# Reshaping a minibinder for a uracil-DNA glycosylase-like protein

The target was a uracil-DNA glycosylase-like domain-containing protein from Verrucomicrobiota. Its binding site comprised an exposed strand, the mostly hydrophobic stretch leading into it, and an arginine-rich helix.

Target sequence: MKKKKIETHKIGLVGQAPSRRGDPRKPLAGPNGQKIARLAGLNYDELIACRRRHLNTHYNGKRGKGYAFDHAKGKVKAADILLDWRVERIVLLGKNVARCFGFCDLPFLAEISVYGRRFLIFPHPSSINRWWNERRNERRARQLLQRFLRLGE

Starting binder: MRMTEEEAERAFRELARAHPGPFWIRLPDEDDEEGEEAIYLRYRPDESIEENVARALEIYRRRRQ

The predicted pose of the binder on its target:
Amino acid sequence: MKKKKIETHKIGLVGQAPSRRGDPRKPLAGPNGQKIARLAGLNYDELIACRRRHLNTHYNGKRGKGYAFDHAKGKVKAADILLDWRVERIVLLGKNVARCFGFCDLPFLAEISVYGRRFLIFPHPSSINRWWNERRNERRARQLLQRFLRLGE
Amino acid sequence: MRMTEEEAERAFRELARAHPGPFWIRLPDEDDEEGEEAIYLRYRPDESIEENVARALEIYRRRRQ
């Protein structure tokens, strides 16, 4: 019955940008991060214990049906994360984030191992993301996220 | 798994270009509703890119029949 415990100090979460009302000093502490926590089986304290950062430091407004993203600044920030972070497992929230790490054209829920670290390309948790509307997608995402965070089992 | 062989090759080559070191990719099988089946593609930097691509495509073709 016992599952391997999630070691939150070895986990990083990378988002795209703060929401309009989000606190830029507390990335992924709001609804988007809390959805990730629910999918991962983490309580709030465990979520906050993970390393967390957005690739853009400020809300950039909307573009089309999504949100504006500065890809050039995102790539710089992704490089900083690779140099500064000591985590073993990193969840990349959305394709724009994945592209900043050089993970282009890979599908959601793909896992990459490189540089002694593992990355999961994960759908952005935003409520406007219709990917979550299919029950099959949520079930697979929950299962693969939980598997990814408990590597070593 | 919805990627075509050509799409998988392109993604693999792009990753090798962007990250010049050993890596692997786990690609989940989209036809497996439980998400338990996957294809693993491994890059070995001591082999040429063409050798790596050939091995990755052989694995991919075998899984797709």

The binder's first helix lay against target residues Phe103 to Leu106, its first strand paired with the target's at Glu111 and Ser113, and an acidic loop reached toward Arg136 and Gln143. The binder had 65 residues, so higher numbers always belong to the target.

Every structure and binding outcome here was computed, and none was measured. Each variant was compared with the parent sequence, meaning the best design up to that point.

## 1. Positions 14, 28, 32 and 34

For Glu14 to Asp, Pro28 to Val, Asp32 to Tyr and Glu34 to Ala, predicted binding was essentially unchanged. Val28 and Tyr32 found target Leu144, but Asp14 sat near the like-charged Asp105, and hydrogen bonds to Phe101, Arg136 and Gln143 disappeared. Gains and losses may have cancelled, and the parent stayed.

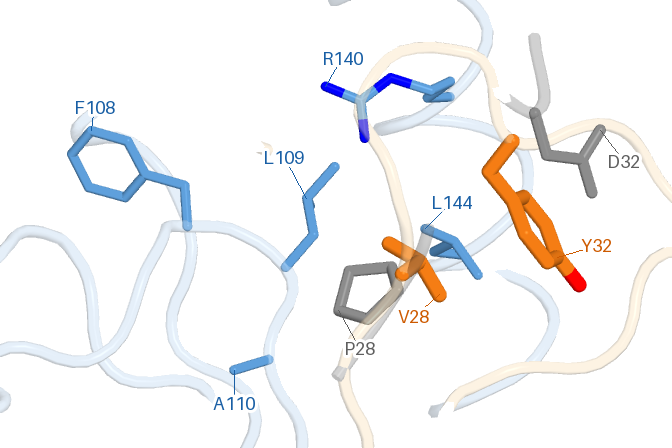
Pro28 to Val and Asp32 to Tyr near Leu109, Arg140 and Leu144, with old side chains gray, new ones orange and target residues blue. In every panel, a dashed line is a polar contact in that particular model; the text goes by what most predictions agree on, which may be fewer bonds.

## 2. Position 11

The Ala11 to Phe variant was predicted to bind far worse. Alanine had nestled against target Asp105 and Leu106, whereas phenylalanine gave no reliable binding geometry. There was probably no room for a ring.

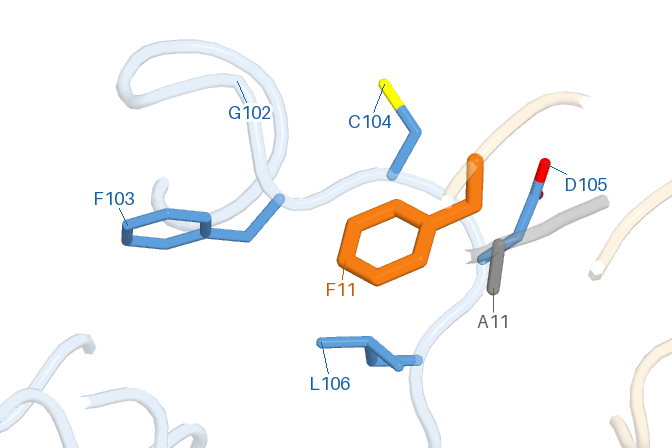
Ala11 to Phe beside target Asp105 and Leu106.

## 3. Positions 18, 24, 25 and 26

There was reason to expect much weaker binding from Ala18 to Tyr, Trp24 to His, Ile25 to Tyr and Arg26 to Gln. The last three altered the pairing strand, which had contacted target Leu106, Glu111, Ser113 and Arg147. The complex could not be modelled with confidence, and no single cause could be assigned.

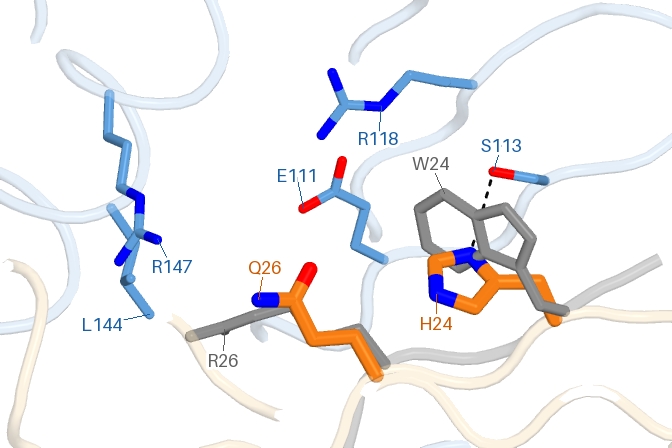
Arg26 to Gln and Trp24 to His near target Glu111, Ser113 and Arg147.

## 4. Positions 10, 26, 28 and 30

At first look, Arg10 to Glu, Arg26 to Lys, Pro28 to Val and Glu30 to Lys hurt predicted binding badly. No dependable arrangement emerged. Charge may have contributed, since the old Arg10 had been near acidic Asp105 and the old Glu30 near basic Arg136.

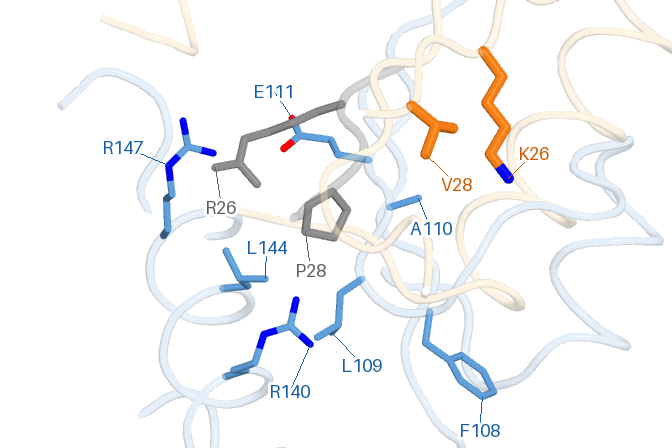
Arg26 to Lys and Pro28 to Val, overlaid on the earlier pose, near target Leu109, Glu111 and Arg147.

## 5. Position 26

With Arg26 to Gln, predicted binding weakened sharply. The backbone still paired with target Glu111, but the side chain no longer lay against Arg147. Arginines can stack their flat ends despite sharing a charge, and that contact may have mattered more than the hydrogen bonds gained elsewhere.

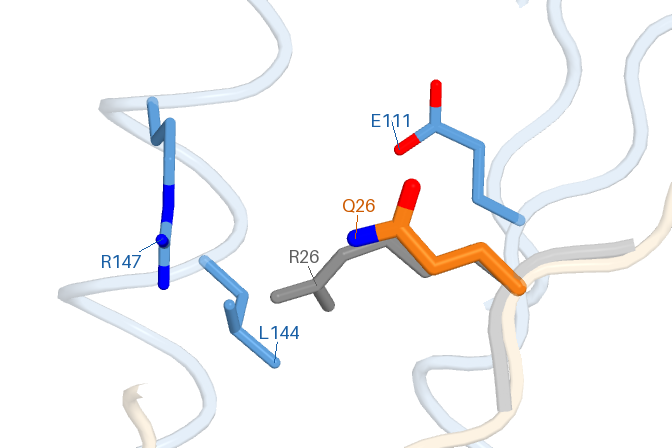
Arg26 to Gln near target Glu111 and Arg147.

## 6. Position 14

The Glu14 to Arg variant was predicted to bind better. Glutamate had only grazed target Cys104, while arginine rested against Cys104 and Asp105 and formed a salt bridge with the latter. A long, positive side chain apparently suited this acidic spot, and the variant became the parent sequence.

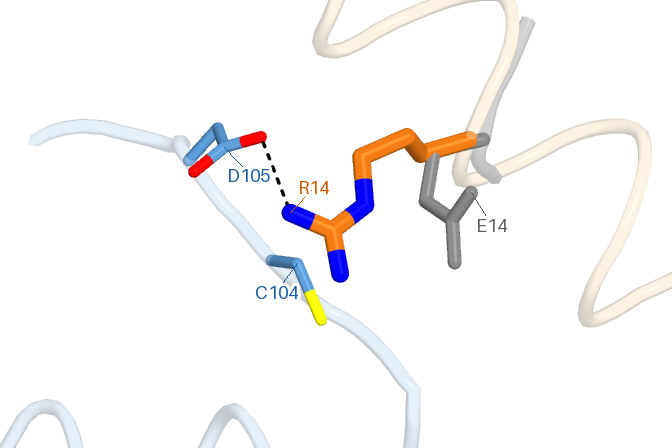
Glu14 to Arg beside target Cys104 and Asp105.

## 7. Positions 24, 32, 34 and 36

Stronger binding was expected from Trp24 to Thr, Asp32 to Ala, Glu34 to Asp and Glu36 to Leu. Thr24, a good strand former, kept the backbone pairing with target Ser113 while shedding tryptophan's side-chain contacts, and Arg26 gained a salt bridge to Glu111. Ala32 made a backbone hydrogen bond to Arg136, Leu36 settled against Gln143, and Asp34 stayed peripheral. The credit could not be divided, and all four entered the parent sequence.

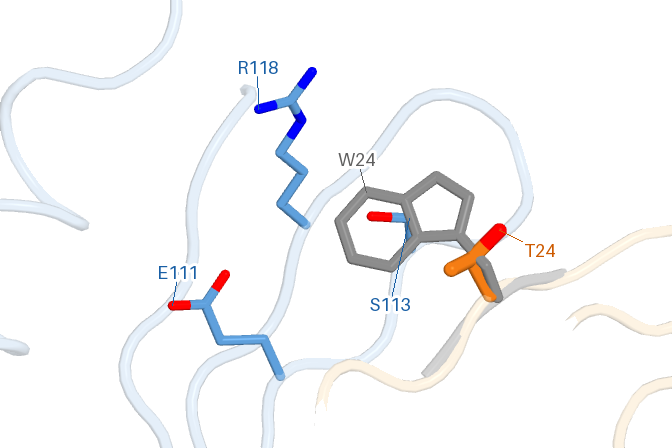
Trp24 to Thr near target Glu111, Ser113 and Arg118.

## 8. Positions 31, 33, 42 and 47

Asp31 to Glu, Glu33 to Asp, Arg42 to Ile and Glu47 to Leu looked neutral in the prediction. Shortening residue 33 went with losing its salt bridge to target Arg139, suggesting that the bridge was dispensable. The other positions had little or no contact, and the parent was retained.

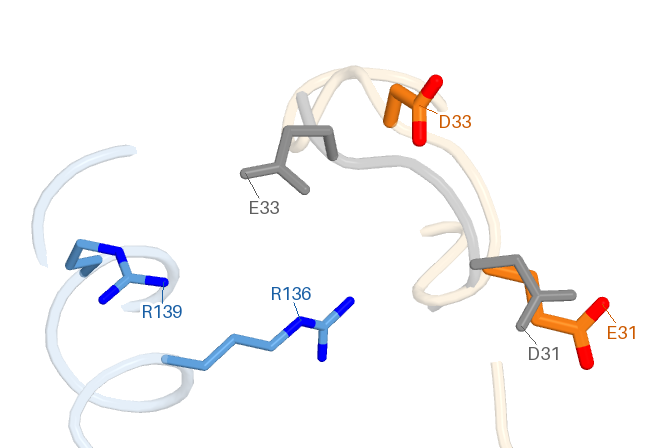
Glu33 to Asp and Asp31 to Glu near target Arg136 and Arg139.

## 9. Positions 1, 3, 15 and 22

For Met1 to Phe, Met3 to His, Leu15 to Ile and Pro22 to Tyr, predicted binding fell steeply. The binder docked differently: residue 3 left target Pro107 for Val76, and residue 15 left Phe103 for Leu82, Leu83 and Tyr115. Changing these hydrophobic contacts may have unseated it.

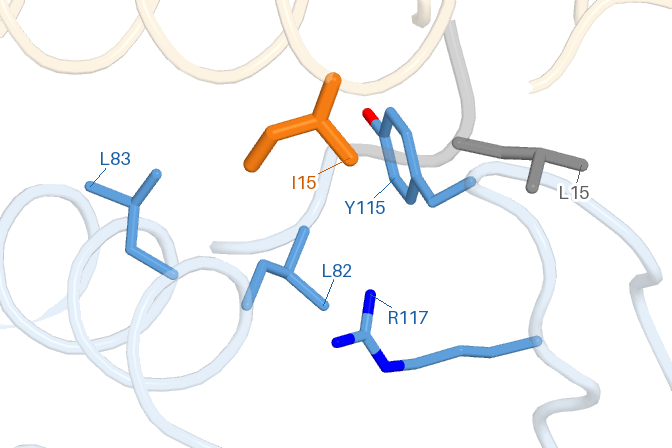
Leu15 to Ile near target Leu82, Leu83 and Tyr115, with the old binder overlaid on the new pose.

## 10. Position 19

The His19 to Lys variant was predicted to bind about as well. Histidine had hydrogen-bonded to target Tyr115 and the Phe101 backbone and touched Phe103, while lysine made no lasting contact. Binder Pro20 moved against Val114 and Tyr115, perhaps compensating. The parent kept histidine.

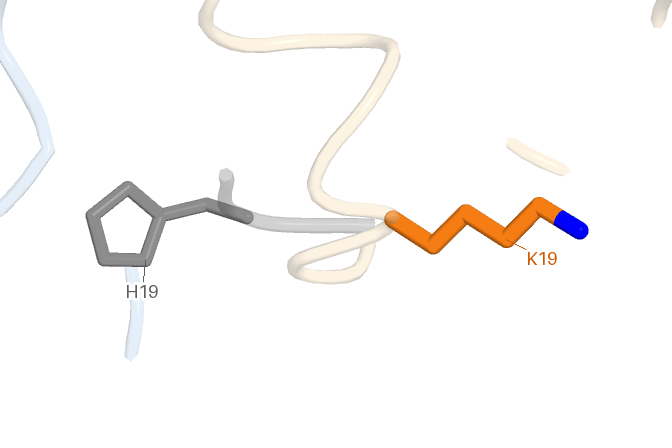
His19 to Lys, with the old binder overlaid on the new pose and no target residue close enough to draw.

## 11. Position 40

There was reason to expect neither stronger nor weaker binding from Tyr40 to Phe. This residue on the second strand had only brushed target Arg147, so removing its hydroxyl probably cost little. The substitution was not kept.

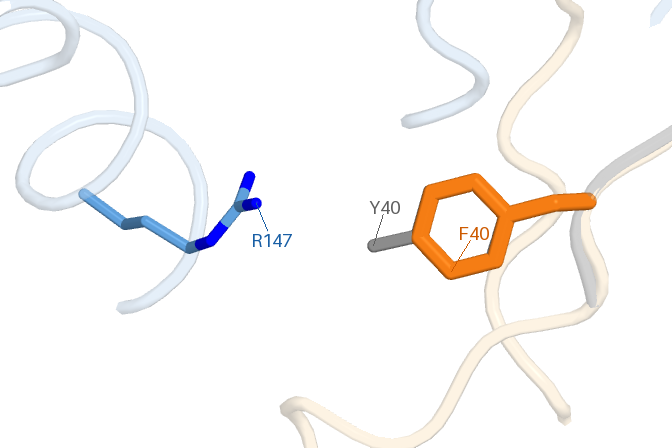
Tyr40 to Phe near target Arg147.

## 12. Position 34

On first inspection, Asp34 to Gln hurt predicted binding. The binder shifted toward target Ala72, Lys75 and Val76, and Met3 and Ala11 lost their usual partners. Aspartate had scarcely reached Gln143, so its contacts did not explain such a change.

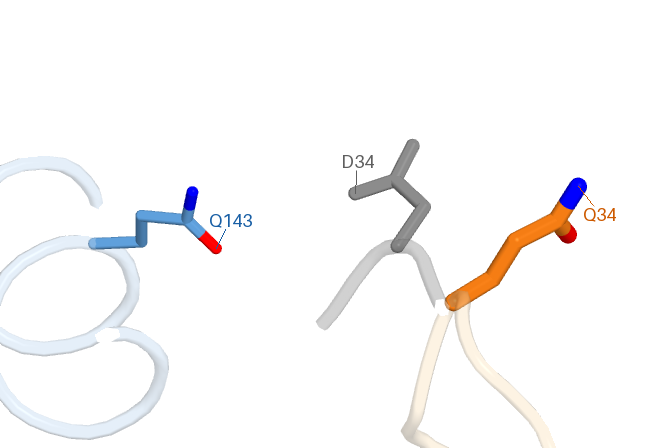
Asp34 to Gln near target Gln143.

## 13. Positions 15, 18, 19 and 31

With Leu15 to Arg, Ala18 to Tyr, His19 to Leu and Asp31 to Gly, predicted binding weakened greatly. The binder slid, and its helix lost contact with target residues Gly102 to Leu106. Putting a charge where leucine had met Phe103 was one plausible cause among several.

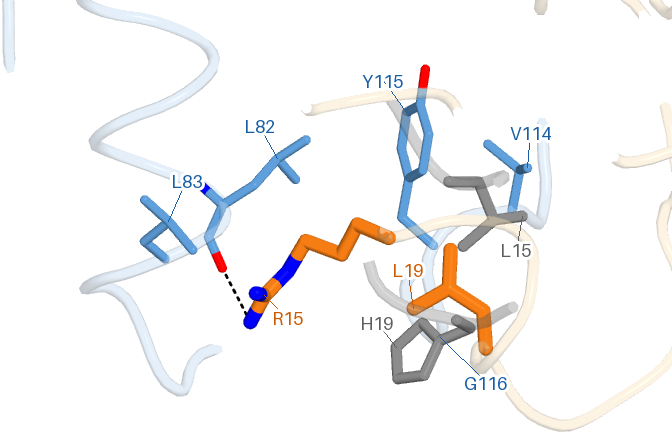
His19 to Leu and Leu15 to Arg near target Leu83 and Tyr115, with the old binder overlaid on the new pose.

## 14. Positions 18, 19, 26 and 36

The variant with Ala18 to Ser, His19 to Val, Arg26 to Lys and Leu36 to Thr was predicted to bind worse. Lys26 preserved the Glu111 salt bridge but not the Arg147 contact. Ser18 gained a hydrogen bond to Gly102, but Val19 could not replace histidine's. Thr36 touched Arg147 instead of Gln143, and the loop lost backbone bonds to Arg136. Any of these losses could have contributed.

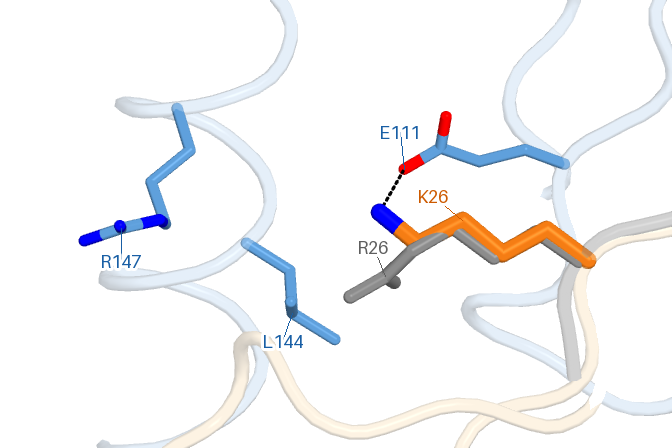
Arg26 to Lys near target Glu111 and Arg147.

## 15. Positions 10, 15, 30 and 36

Much weaker binding was expected from Arg10 to His, Leu15 to Arg, Glu30 to Lys and Leu36 to Lys. The binder shifted, losing Arg10's salt bridge to target Asp105 and Glu30's backbone bond to Arg136. Arg15 left Phe103 and ended up near the like-charged Arg117. A new bridge from Lys36 to Glu111 apparently could not compensate.

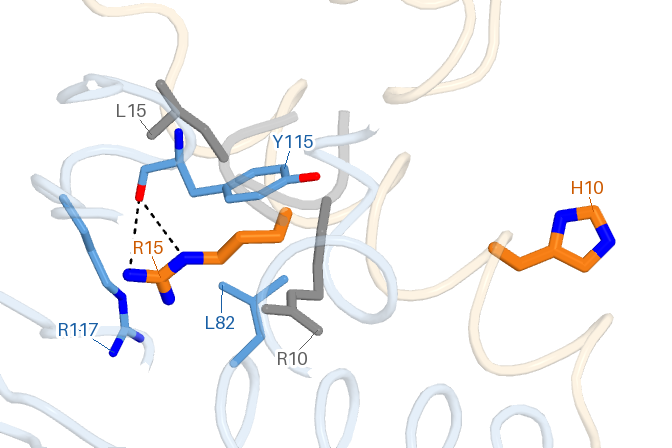
Leu15 to Arg and Arg10 to His, with the old binder overlaid on the new pose and target Leu82, Tyr115 and Arg117 drawn.

## 16. Position 1

Met1 to Thr appeared neutral for predicted binding. Neither residue engaged the target steadily, as might be expected at the chain's tip, and the parent stayed.

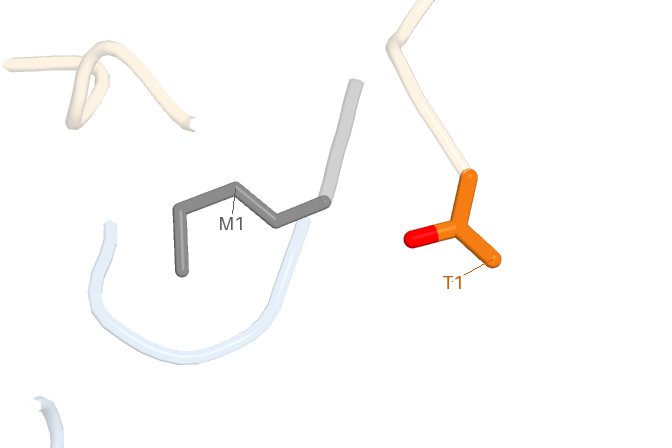
Met1 to Thr, with the old binder overlaid on the new pose and no target residue within drawing range.

## 17. Position 15

For Leu15 to Tyr, predicted binding dropped sharply. Tyrosine kept target Phe103, reached Leu106 and hydrogen-bonded to the Cys104 backbone. However, binder Ala11 lost Asp105 and Leu106, and Arg14 lost Cys104. The spot seemed sensitive to shape, with the ring gaining contacts at its neighbours' expense.

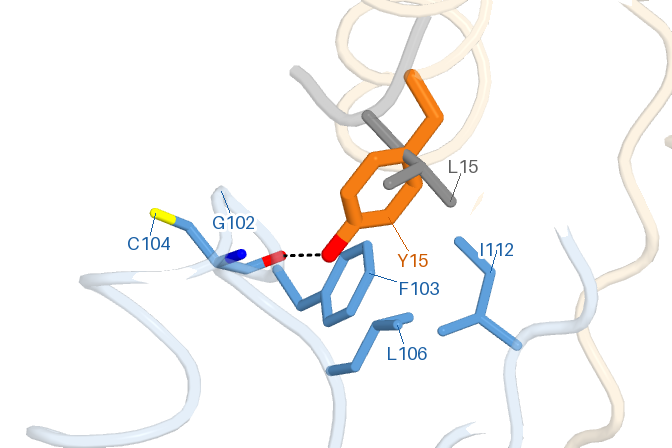
Leu15 to Tyr among target Phe103, Cys104 and Leu106.

## 18. Positions 14, 24, 34 and 35

The variant with Arg14 to Asp, Thr24 to Gln, Asp34 to Ser and Gly35 to Arg was predicted to bind far worse. Asp14 replaced the salt bridge to target Asp105 with a like-charge pairing, and Arg35 lacked glycine's backbone bond to Gln143. Gln24 still paired with Ser113, so the helix and loop changes seemed likelier causes.

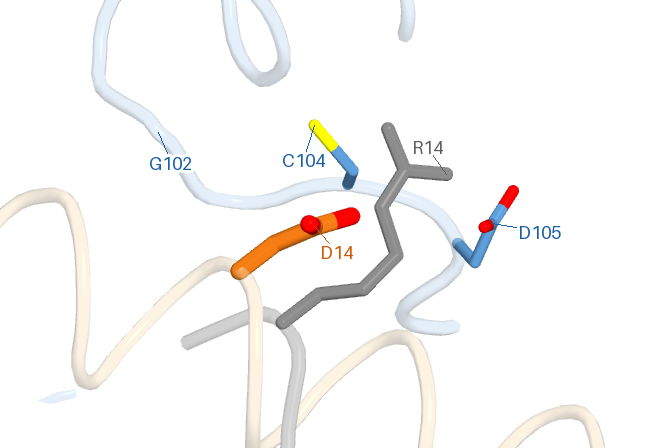
Arg14 to Asp beside target Cys104 and Asp105.

## 19. Positions 26, 33, 35 and 36

There was reason to expect far weaker binding from Arg26 to Trp, Glu33 to Gln, Gly35 to Ser and Leu36 to Pro. Trp26 touched target Glu111 and Ser113 but gave up the salt bridge and the Arg147 contact. The loop also let go of Arg139 and Gln143, so the cost may have been shared.

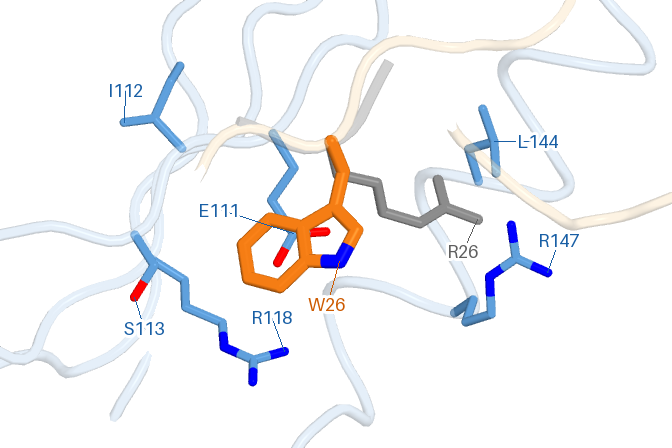
Arg26 to Trp near target Glu111, Ser113 and Arg147.

## What this target wants

The best design was variant 7, carrying Glu14 to Arg, Trp24 to Thr, Asp32 to Ala, Glu34 to Asp and Glu36 to Leu. It had a confidently modelled interface and was predicted to bind far better than the starting binder.

Final binder: MRMTEEEAERAFRRLARAHPGPFTIRLPDEDAEDGLEAIYLRYRPDESIEENVARALEIYRRRRQ

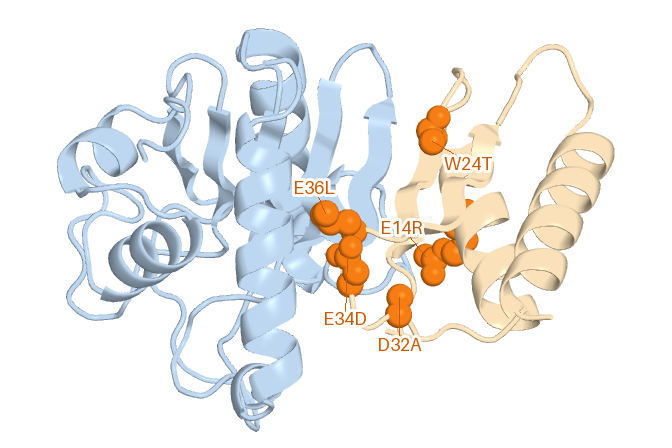
The final complex, with the target pale blue, the binder pale orange and side chains that differ from the start as orange spheres.

On the binder's helix, the predictions favored a small Ala11 against target Leu106, Leu15 against Phe103, and a positive Arg14 beside Asp105, which Arg10 also bridged. On the strand, they favored backbone pairing at positions 24 and 26, with threonine sufficient at 24 and arginine at 26 reaching both Glu111 and Arg147. The preferred loop offered backbone hydrogen bonds to Arg136 and Gln143, with Gly35 and Leu36 beside the latter, though that evidence came from combined substitutions.

Positions 1, 19 and 40 tolerated the single substitutions tried. The predictions argued against aromatic rings at 11 or 15, replacing Arg26, and glutamine at 34, and less directly against an acid at 14 or extra positive charge in the loop facing the target's arginines.